The starting design is an 88-residue minibinder that lays its third and fourth helices against a largely helical face of its target, a stress responsive A/B barrel domain. Nothing here has been measured: the structures and the effects on binding are all computed predictions.

Target sequence: MIRHIVMWRLQEQTGAGGKPAKIAEICAALRTCAGLPGVVGFEVATATDGLASNFDIVLDSRFADEAALDAYQNHPTHQAILPMIRAAVAERACVDYAY

Starting binder: SQQQQQQQLKLSKSTEKILKEIRKALRKYYPPETAEKYVDAYREQFYELEQKGKEEGNEQIAKTQIETIKAAAAAAAAVAAAHHHHHQ

In silico complex, binder last:
């Protein structure tokens, strides 16, 4: 199985609702991908206030194999949310590993 | 030579129409400045897809993928904006 863990740190936000509102928007967008073919596990979480986190959002997802992960990443639903995320993100980190 | 200093990334005519539809969908939920940031990011994604289609001889596949992304983008914007009510 493959585990796909991604973390995002957002740019500073000055619009209505600020950073918390943008985090909620991105989490909602990520969750549209939870039911895509080949997804075995899909958890989205945000940094807890008061803890020493360097990132704002984490995706912890699981796939049966490398082909399933590749199909997920190329799926139009996944591709459709990437621009919204890229426009708001300052830094992205990703670890993919077999388990 | 930096293409980014010269002009916008060039898309096919059909893909430009798709991008305009995405802009309209985004503007239902986002202020103009935010919507244009997202549109610019979609333009970059679509440019990459069109270039890959040309290089691999799969231009129709790229067009179909871009049309499917349009529908998914409208749905994603609607879902994301629904959470605005819970954070105001």

On binder helix 3, Lys37, Tyr38, Ala41, Tyr42 and Gln45 follow the target from Ala87 back to Gln79, with Tyr38 also reaching target Lys22. Helix 4 sets Gln65, Thr68 and Ile69 around target Pro76, then crosses the target helix bearing Ala24, Glu25, Ala28 and Thr32. From a binder loop, Tyr30 rests on target Glu25.

The first step assesses p.Gln65Asn, p.Ala72Ser and p.Val79Ser; the binder is predicted to fall far short of the start. The shorter Asn65 touches target Pro76 but loses the hydrogen bond to the backbone of target Asn74. Ser79 gives up valine's packing against target Ala28 and Thr32, and binder His83 leaves that alanine too. Ser72, like the alanine before it, only grazes the target. Helix 4 seems loosened at both ends, though no single edit can be blamed.

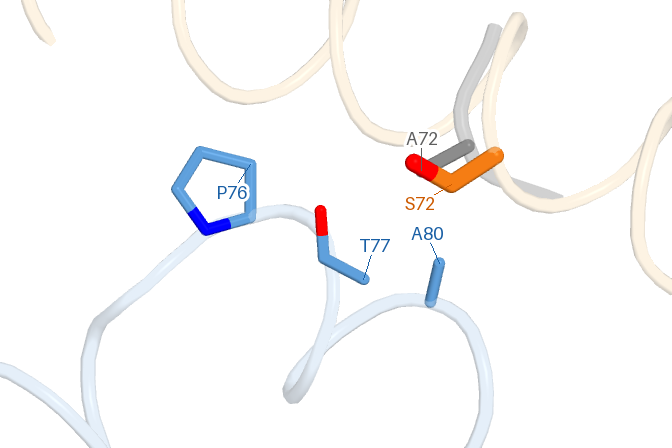
The p.Ala72Ser edit, with the old side chain gray, the new one orange, and target Pro76, Thr77 and Ala80 blue. The close-ups each come from a single predicted structure, whose polar contacts are dashed; only those that persist from model to model count as bonds in the text.

Our model estimates that combining p.Lys37Arg, p.Gln45Asp, p.Ala72Leu and p.Ala73Ile greatly diminishes binding. The binder can no longer be placed reliably, so there are no new contacts to read. Aspartate may be too short to reproduce the hydrogen bonds from Gln45 to target Gln79, or the bulkier residues at 72 and 73 may crowd target Ala80.

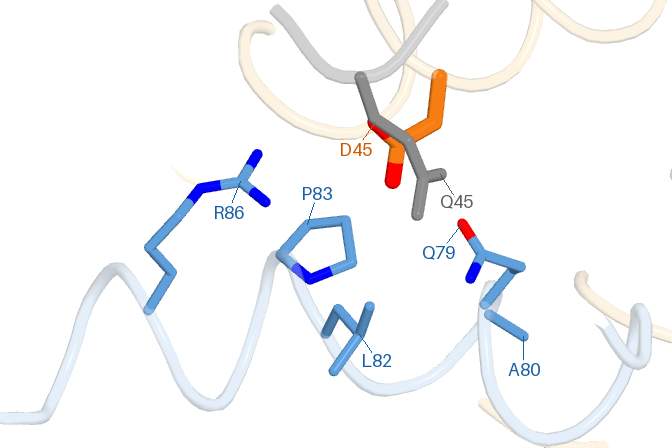
The p.Gln45Asp edit with target Gln79, Ala80, Leu82, Pro83 and Arg86.

Predicted affinity following p.Ala80Lys turns out lower. One might expect lysine to pair with target Glu25, but it only rests against it as alanine does, forming no salt bridge. Meanwhile binder Val79 loses target Thr32 and binder His83 loses target Ala28, which suggests that the long side chain nudges this end of helix 4 away.

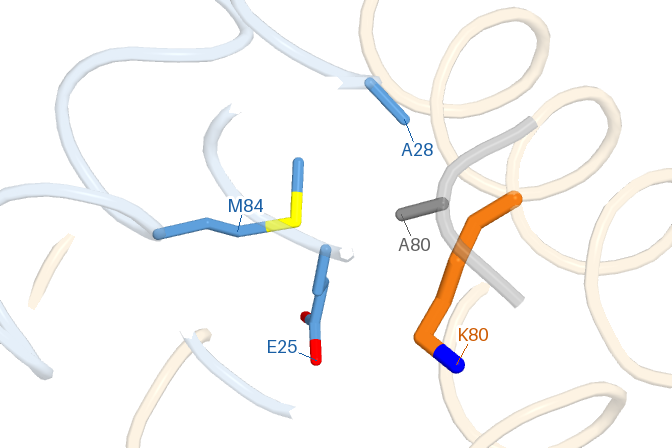
The p.Ala80Lys edit with target Glu25, Ala28 and Met84.

The p.Tyr38Met variant shows sharply reduced binding in the model. Tyr38 lies on target Met84 and Ala87 while hydrogen bonding to target Lys22. Methionine finds target Pro83 and Met84 but drops that bond. Binder Lys37 also lets go of target Ala87, and binder Gln45 loses its bond to the side chain of target Gln79. A rigid ring with a polar tip probably helps seat the whole helix.

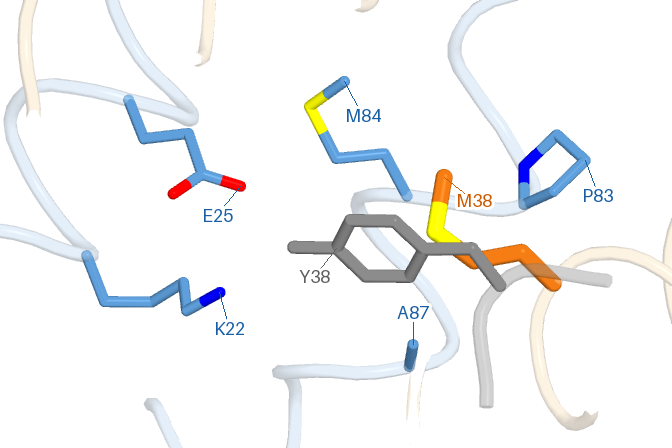
The p.Tyr38Met edit with target Lys22, Glu25, Pro83, Met84 and Ala87.

After p.Gln45Phe, the binder is expected to hold the target more tightly than the starting design does. It trades the hydrogen bonds to target Gln79 for a ring spread across target Gln79, Leu82, Pro83 and Arg86. Binder Tyr42 now reaches target Met84, and binder Glu48 forms a salt bridge with target Arg86. Covering this partly nonpolar patch is apparently worth more than bonds that water could also supply. The edit is carried forward.

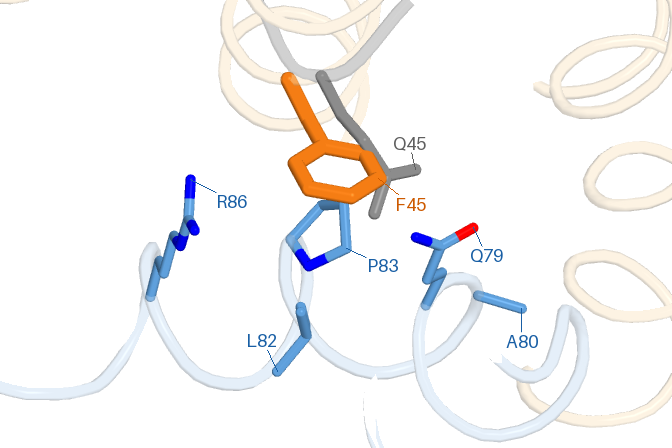
The p.Gln45Phe edit with target Gln79, Ala80, Leu82, Pro83 and Arg86.

The next step assesses p.Tyr38Ile, p.Phe45Tyr and p.Gln65Ser; the modelled binder badly underperforms the best design so far, and its position becomes uncertain. Isoleucine cannot make the hydrogen bonds that Tyr38 now forms with target Lys22 and Glu25, so it is a natural suspect after the methionine result. The added hydroxyl at 45 and the shortening at 65 cannot be judged separately.

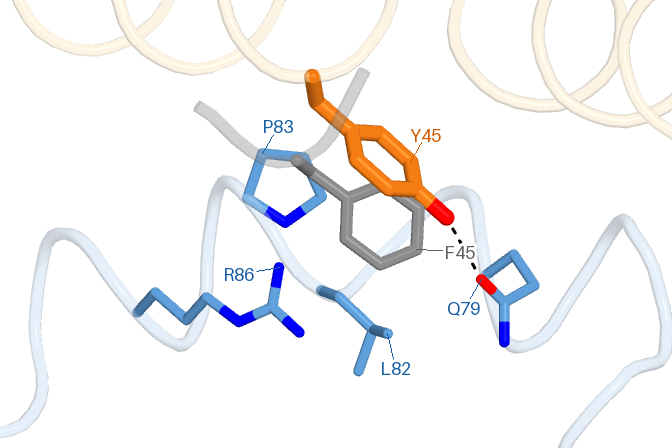
The p.Phe45Tyr edit with target Gln79, Leu82, Pro83 and Arg86.

Our model estimates that p.Lys37Glu leaves binding about the same. Lys37 hydrogen bonds to target Gln11 and the backbone of target Ala87, whereas glutamate merely brushes that alanine. Those bonds seem to contribute little, perhaps because pinning down a flexible, well-hydrated lysine costs about what it gains. The design keeps Lys37 at this step.

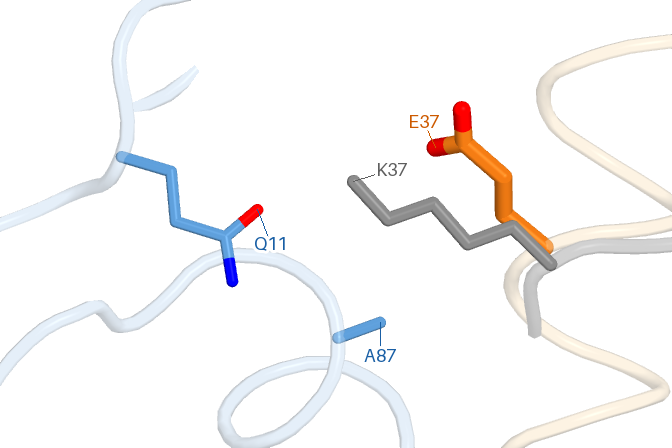
The p.Lys37Glu edit with target Gln11 and Ala87.

Computed affinity following p.Gln65Arg comes out lower. In this background Gln65 only skims target Gln79, and arginine finds no lasting partner. The binder shifts: its Lys63 and Glu67 meet target Pro76 and its Thr64 meets target Ala80, while its Phe45, Thr68 and Ile69 lose target Arg86, Pro76 and Gln79, respectively. The new contacts apparently do not repay the lost packing.

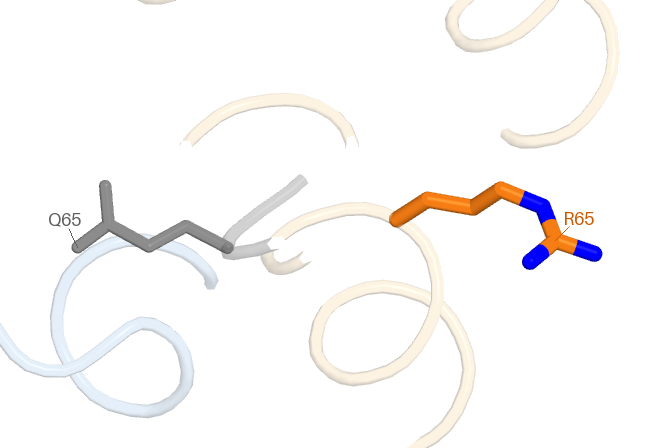
The p.Gln65Arg edit, with the old binder laid onto the new pose and no target residue near enough to draw.

The variant with p.Ala72Ser, p.Ala73Tyr and p.Gln88Asp shows much weaker predicted binding. The contacts do not explain this. Before and after, binder positions 72 and 73 sit just at the edge of contact around target Ala80, and position 88 has no consistent partner.

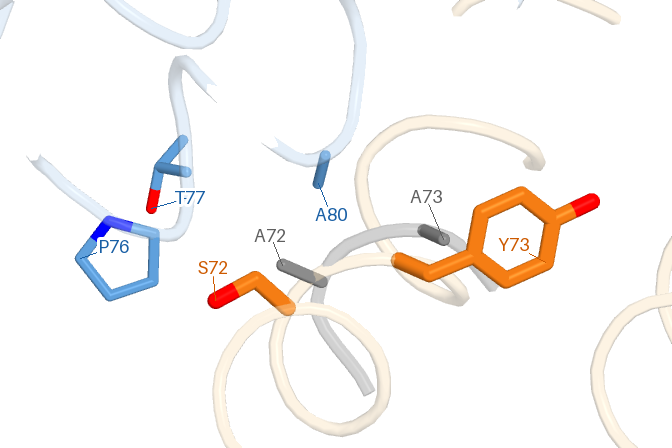
The p.Ala72Ser and p.Ala73Tyr edits with target Pro76, Thr77 and Ala80.

After p.Tyr30Trp, p.Lys37Glu, p.Tyr38Phe and p.Ala41Val, the binder is predicted to hold on far more loosely than the best design so far, with no dependable placement. Both tyrosines lose the hydroxyls available to target Glu25 and, for Tyr38, target Lys22, while a branched valine replaces the alanine against target Pro83. Since p.Lys37Glu is neutral alone, suspicion falls on the other edits.

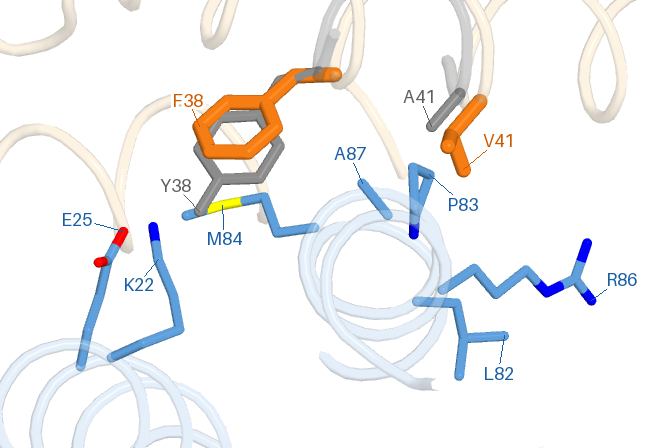
The p.Tyr38Phe and p.Ala41Val edits, laid onto the earlier design's pose, with target Lys22, Glu25, Leu82, Pro83, Met84, Arg86 and Ala87.

Assessed with p.Tyr30Glu, p.Lys37Leu and p.Ile69Phe, the binder falls far below the best design so far in the prediction. Again the model cannot settle on a complex. Glu30 would bring a negative charge toward target Glu25, where tyrosine offers a hydrogen bond, and Phe69 may not fit where isoleucine meets target Gln79 and Ala80. Either could be responsible.

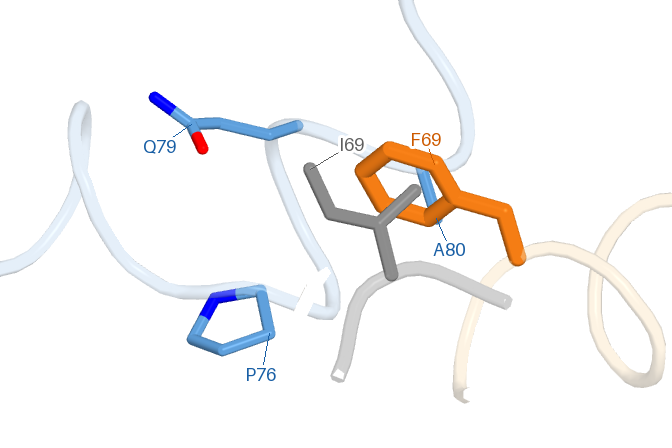
The p.Ile69Phe edit with target Pro76, Gln79 and Ala80.

Our model estimates that p.Ala41His, p.Thr68Glu and p.His84Ala together boost binding. Where Ala41 touches only target Pro83, histidine extends to target Arg86 and Ala87. Glu68 stays on target Pro76, joined by binder Ile69, and Ala84 contacts target Glu25 instead of target Ala21. Binder Val79 slips off target Ala28. The wider coverage by His41 is an appealing explanation, but the gain belongs to the set, and all three edits are carried forward.

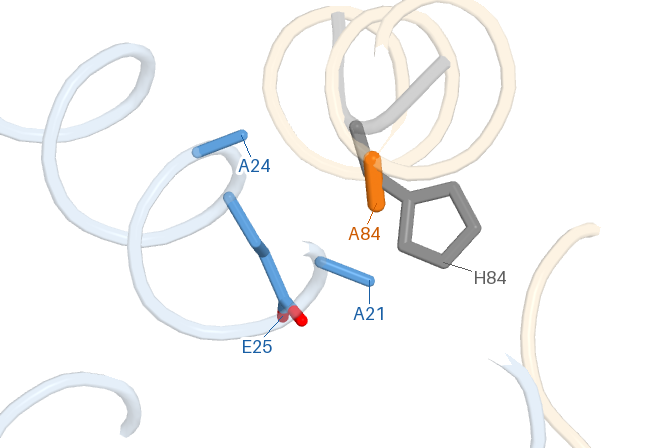
The p.His84Ala edit with target Ala21, Ala24 and Glu25.

Predicted affinity following p.Ile69Leu turns out lower. Leucine touches the same target residues, Pro76, Gln79 and Ala80, yet binder Tyr42 loses its packing against that alanine and binder Gln65 loses its hydrogen bond to that glutamine. The two side chains differ only in branching, so isoleucine's shape probably helps position its neighbours.

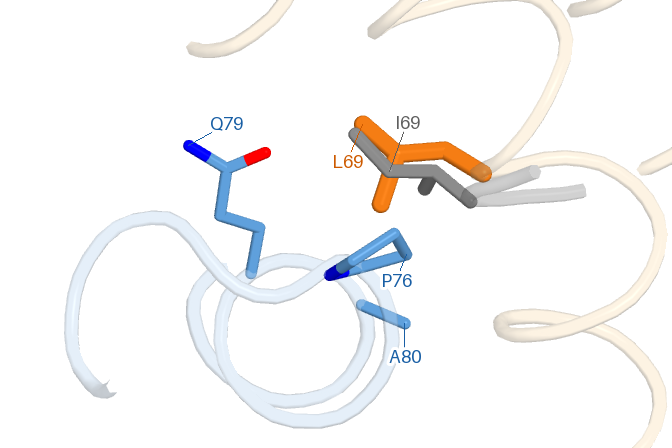
The p.Ile69Leu edit with target Pro76, Gln79 and Ala80.

The variant carrying p.Phe45Gln, p.Ala76Gln, p.Ala77Lys and p.Gln88Phe shows greatly reduced binding in the model and no trustworthy arrangement on the target. It removes the ring that helps at 45 and puts long polar side chains where alanines lightly touch target Ile81 and Met84, both hydrophobic. Each is a plausible cost; the effect of Phe88, near target Gly17, is unclear.

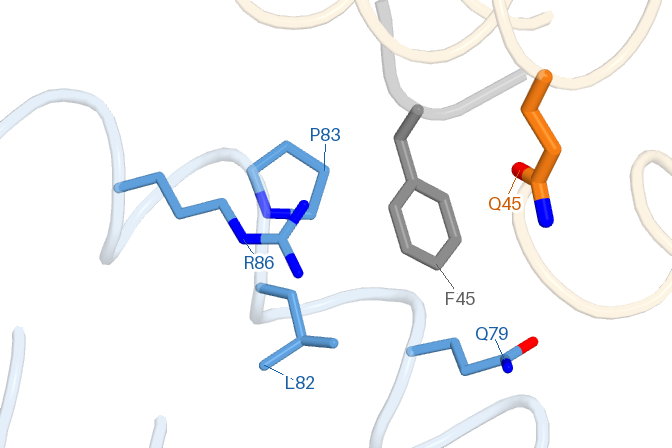
The p.Phe45Gln edit, laid onto the earlier design's pose, with target Gln79, Leu82, Pro83 and Arg86.

After p.Ile22Val, p.Lys37Glu, p.Gln65Arg and p.His83Val, the binder is expected to grip more tightly than the best design so far. Arg65 keeps glutamine's hydrogen bonds to target Gln79 and the backbone of target Asn74, and also lies against target Pro76. Val83 covers target Ala24 as well as Ala28, a good nonpolar match, although binder Val79 loses target Thr32. Glu37 retains only packing with target Ala87, and Val22 makes no regular contact with the target. Arginine at 65 hurts in the earlier background, so its value probably depends on its surroundings, perhaps the newly introduced binder Glu68. All four edits are kept, with none separately credited.

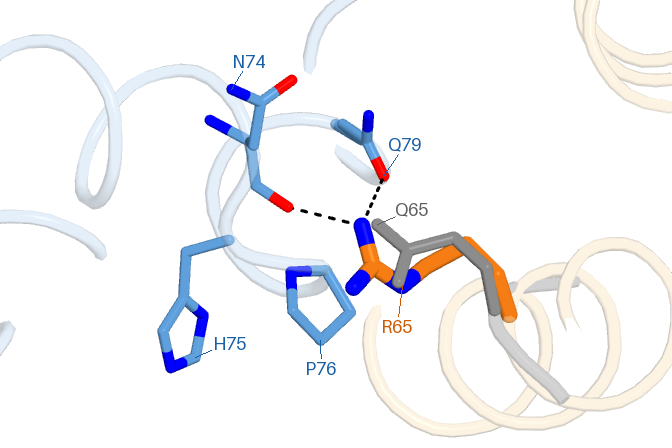
The p.Gln65Arg edit with target Asn74, His75, Pro76 and Gln79.

The next step assesses p.Tyr30Phe, p.Phe45Ile and p.Arg65Tyr; the binder is predicted to do far worse than the best design so far and cannot be placed with any certainty. Phe30 lacks the hydroxyl for target Glu25, Ile45 probably covers less than the ring, and Tyr65 may not reproduce arginine's bonds to target Asn74 and Gln79. Their shares of the loss are unknown.

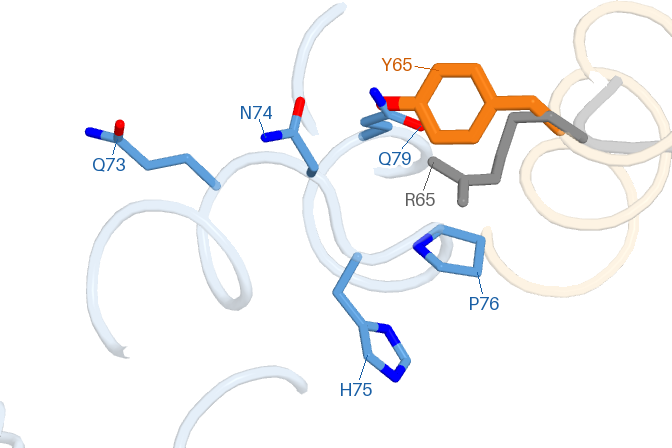
The p.Arg65Tyr edit, laid onto the earlier design's pose, with target Gln73, Asn74, His75, Pro76 and Gln79.

The best design overall carries p.Ile22Val, p.Lys37Glu, p.Ala41His, p.Gln45Phe, p.Gln65Arg, p.Thr68Glu, p.His83Val and p.His84Ala. It is predicted to bind far better than the start, with a confidently modelled interface.

Its sequence: SQQQQQQQLKLSKSTEKILKEVRKALRKYYPPETAEEYVDHYREFFYELEQKGKEEGNEQIAKTRIEEIKAAAAAAAAVAAAVAHHHQ

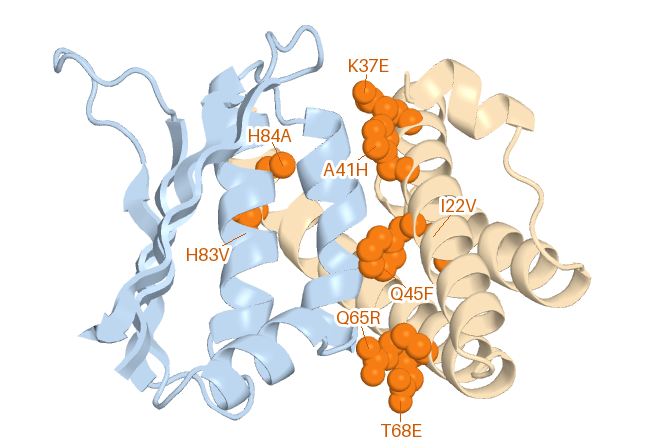
The whole final complex, with the target pale blue, the binder pale orange, and side chains that differ from the start as orange spheres.

The predictions favor a binder that covers the target helix from Gln79 to Ala87 with rings. Phe45 and Tyr38 have the clearest support, the first for broad packing and the second for packing combined with hydrogen bonds to target Lys22 and Glu25. Binder His41 and Tyr42 fill in between, while at the edges binder Glu48 pairs with target Arg86 and binder Tyr30 bonds to target Glu25. Binder position 37 accepts either lysine or glutamate.

On helix 4, the predictions favor isoleucine at 69, a long hydrogen-bonding side chain at 65 (arginine only in a suitable background), and small nonpolar residues at 80, 83 and 84, though the last two are supported only in combination with other edits. They argue directly against methionine at 38, leucine at 69 and lysine at 80. More tentatively, since the evidence comes from grouped edits, they discourage replacing binder Tyr30 or enlarging the binder's alanines at 72, 73, 76 and 77.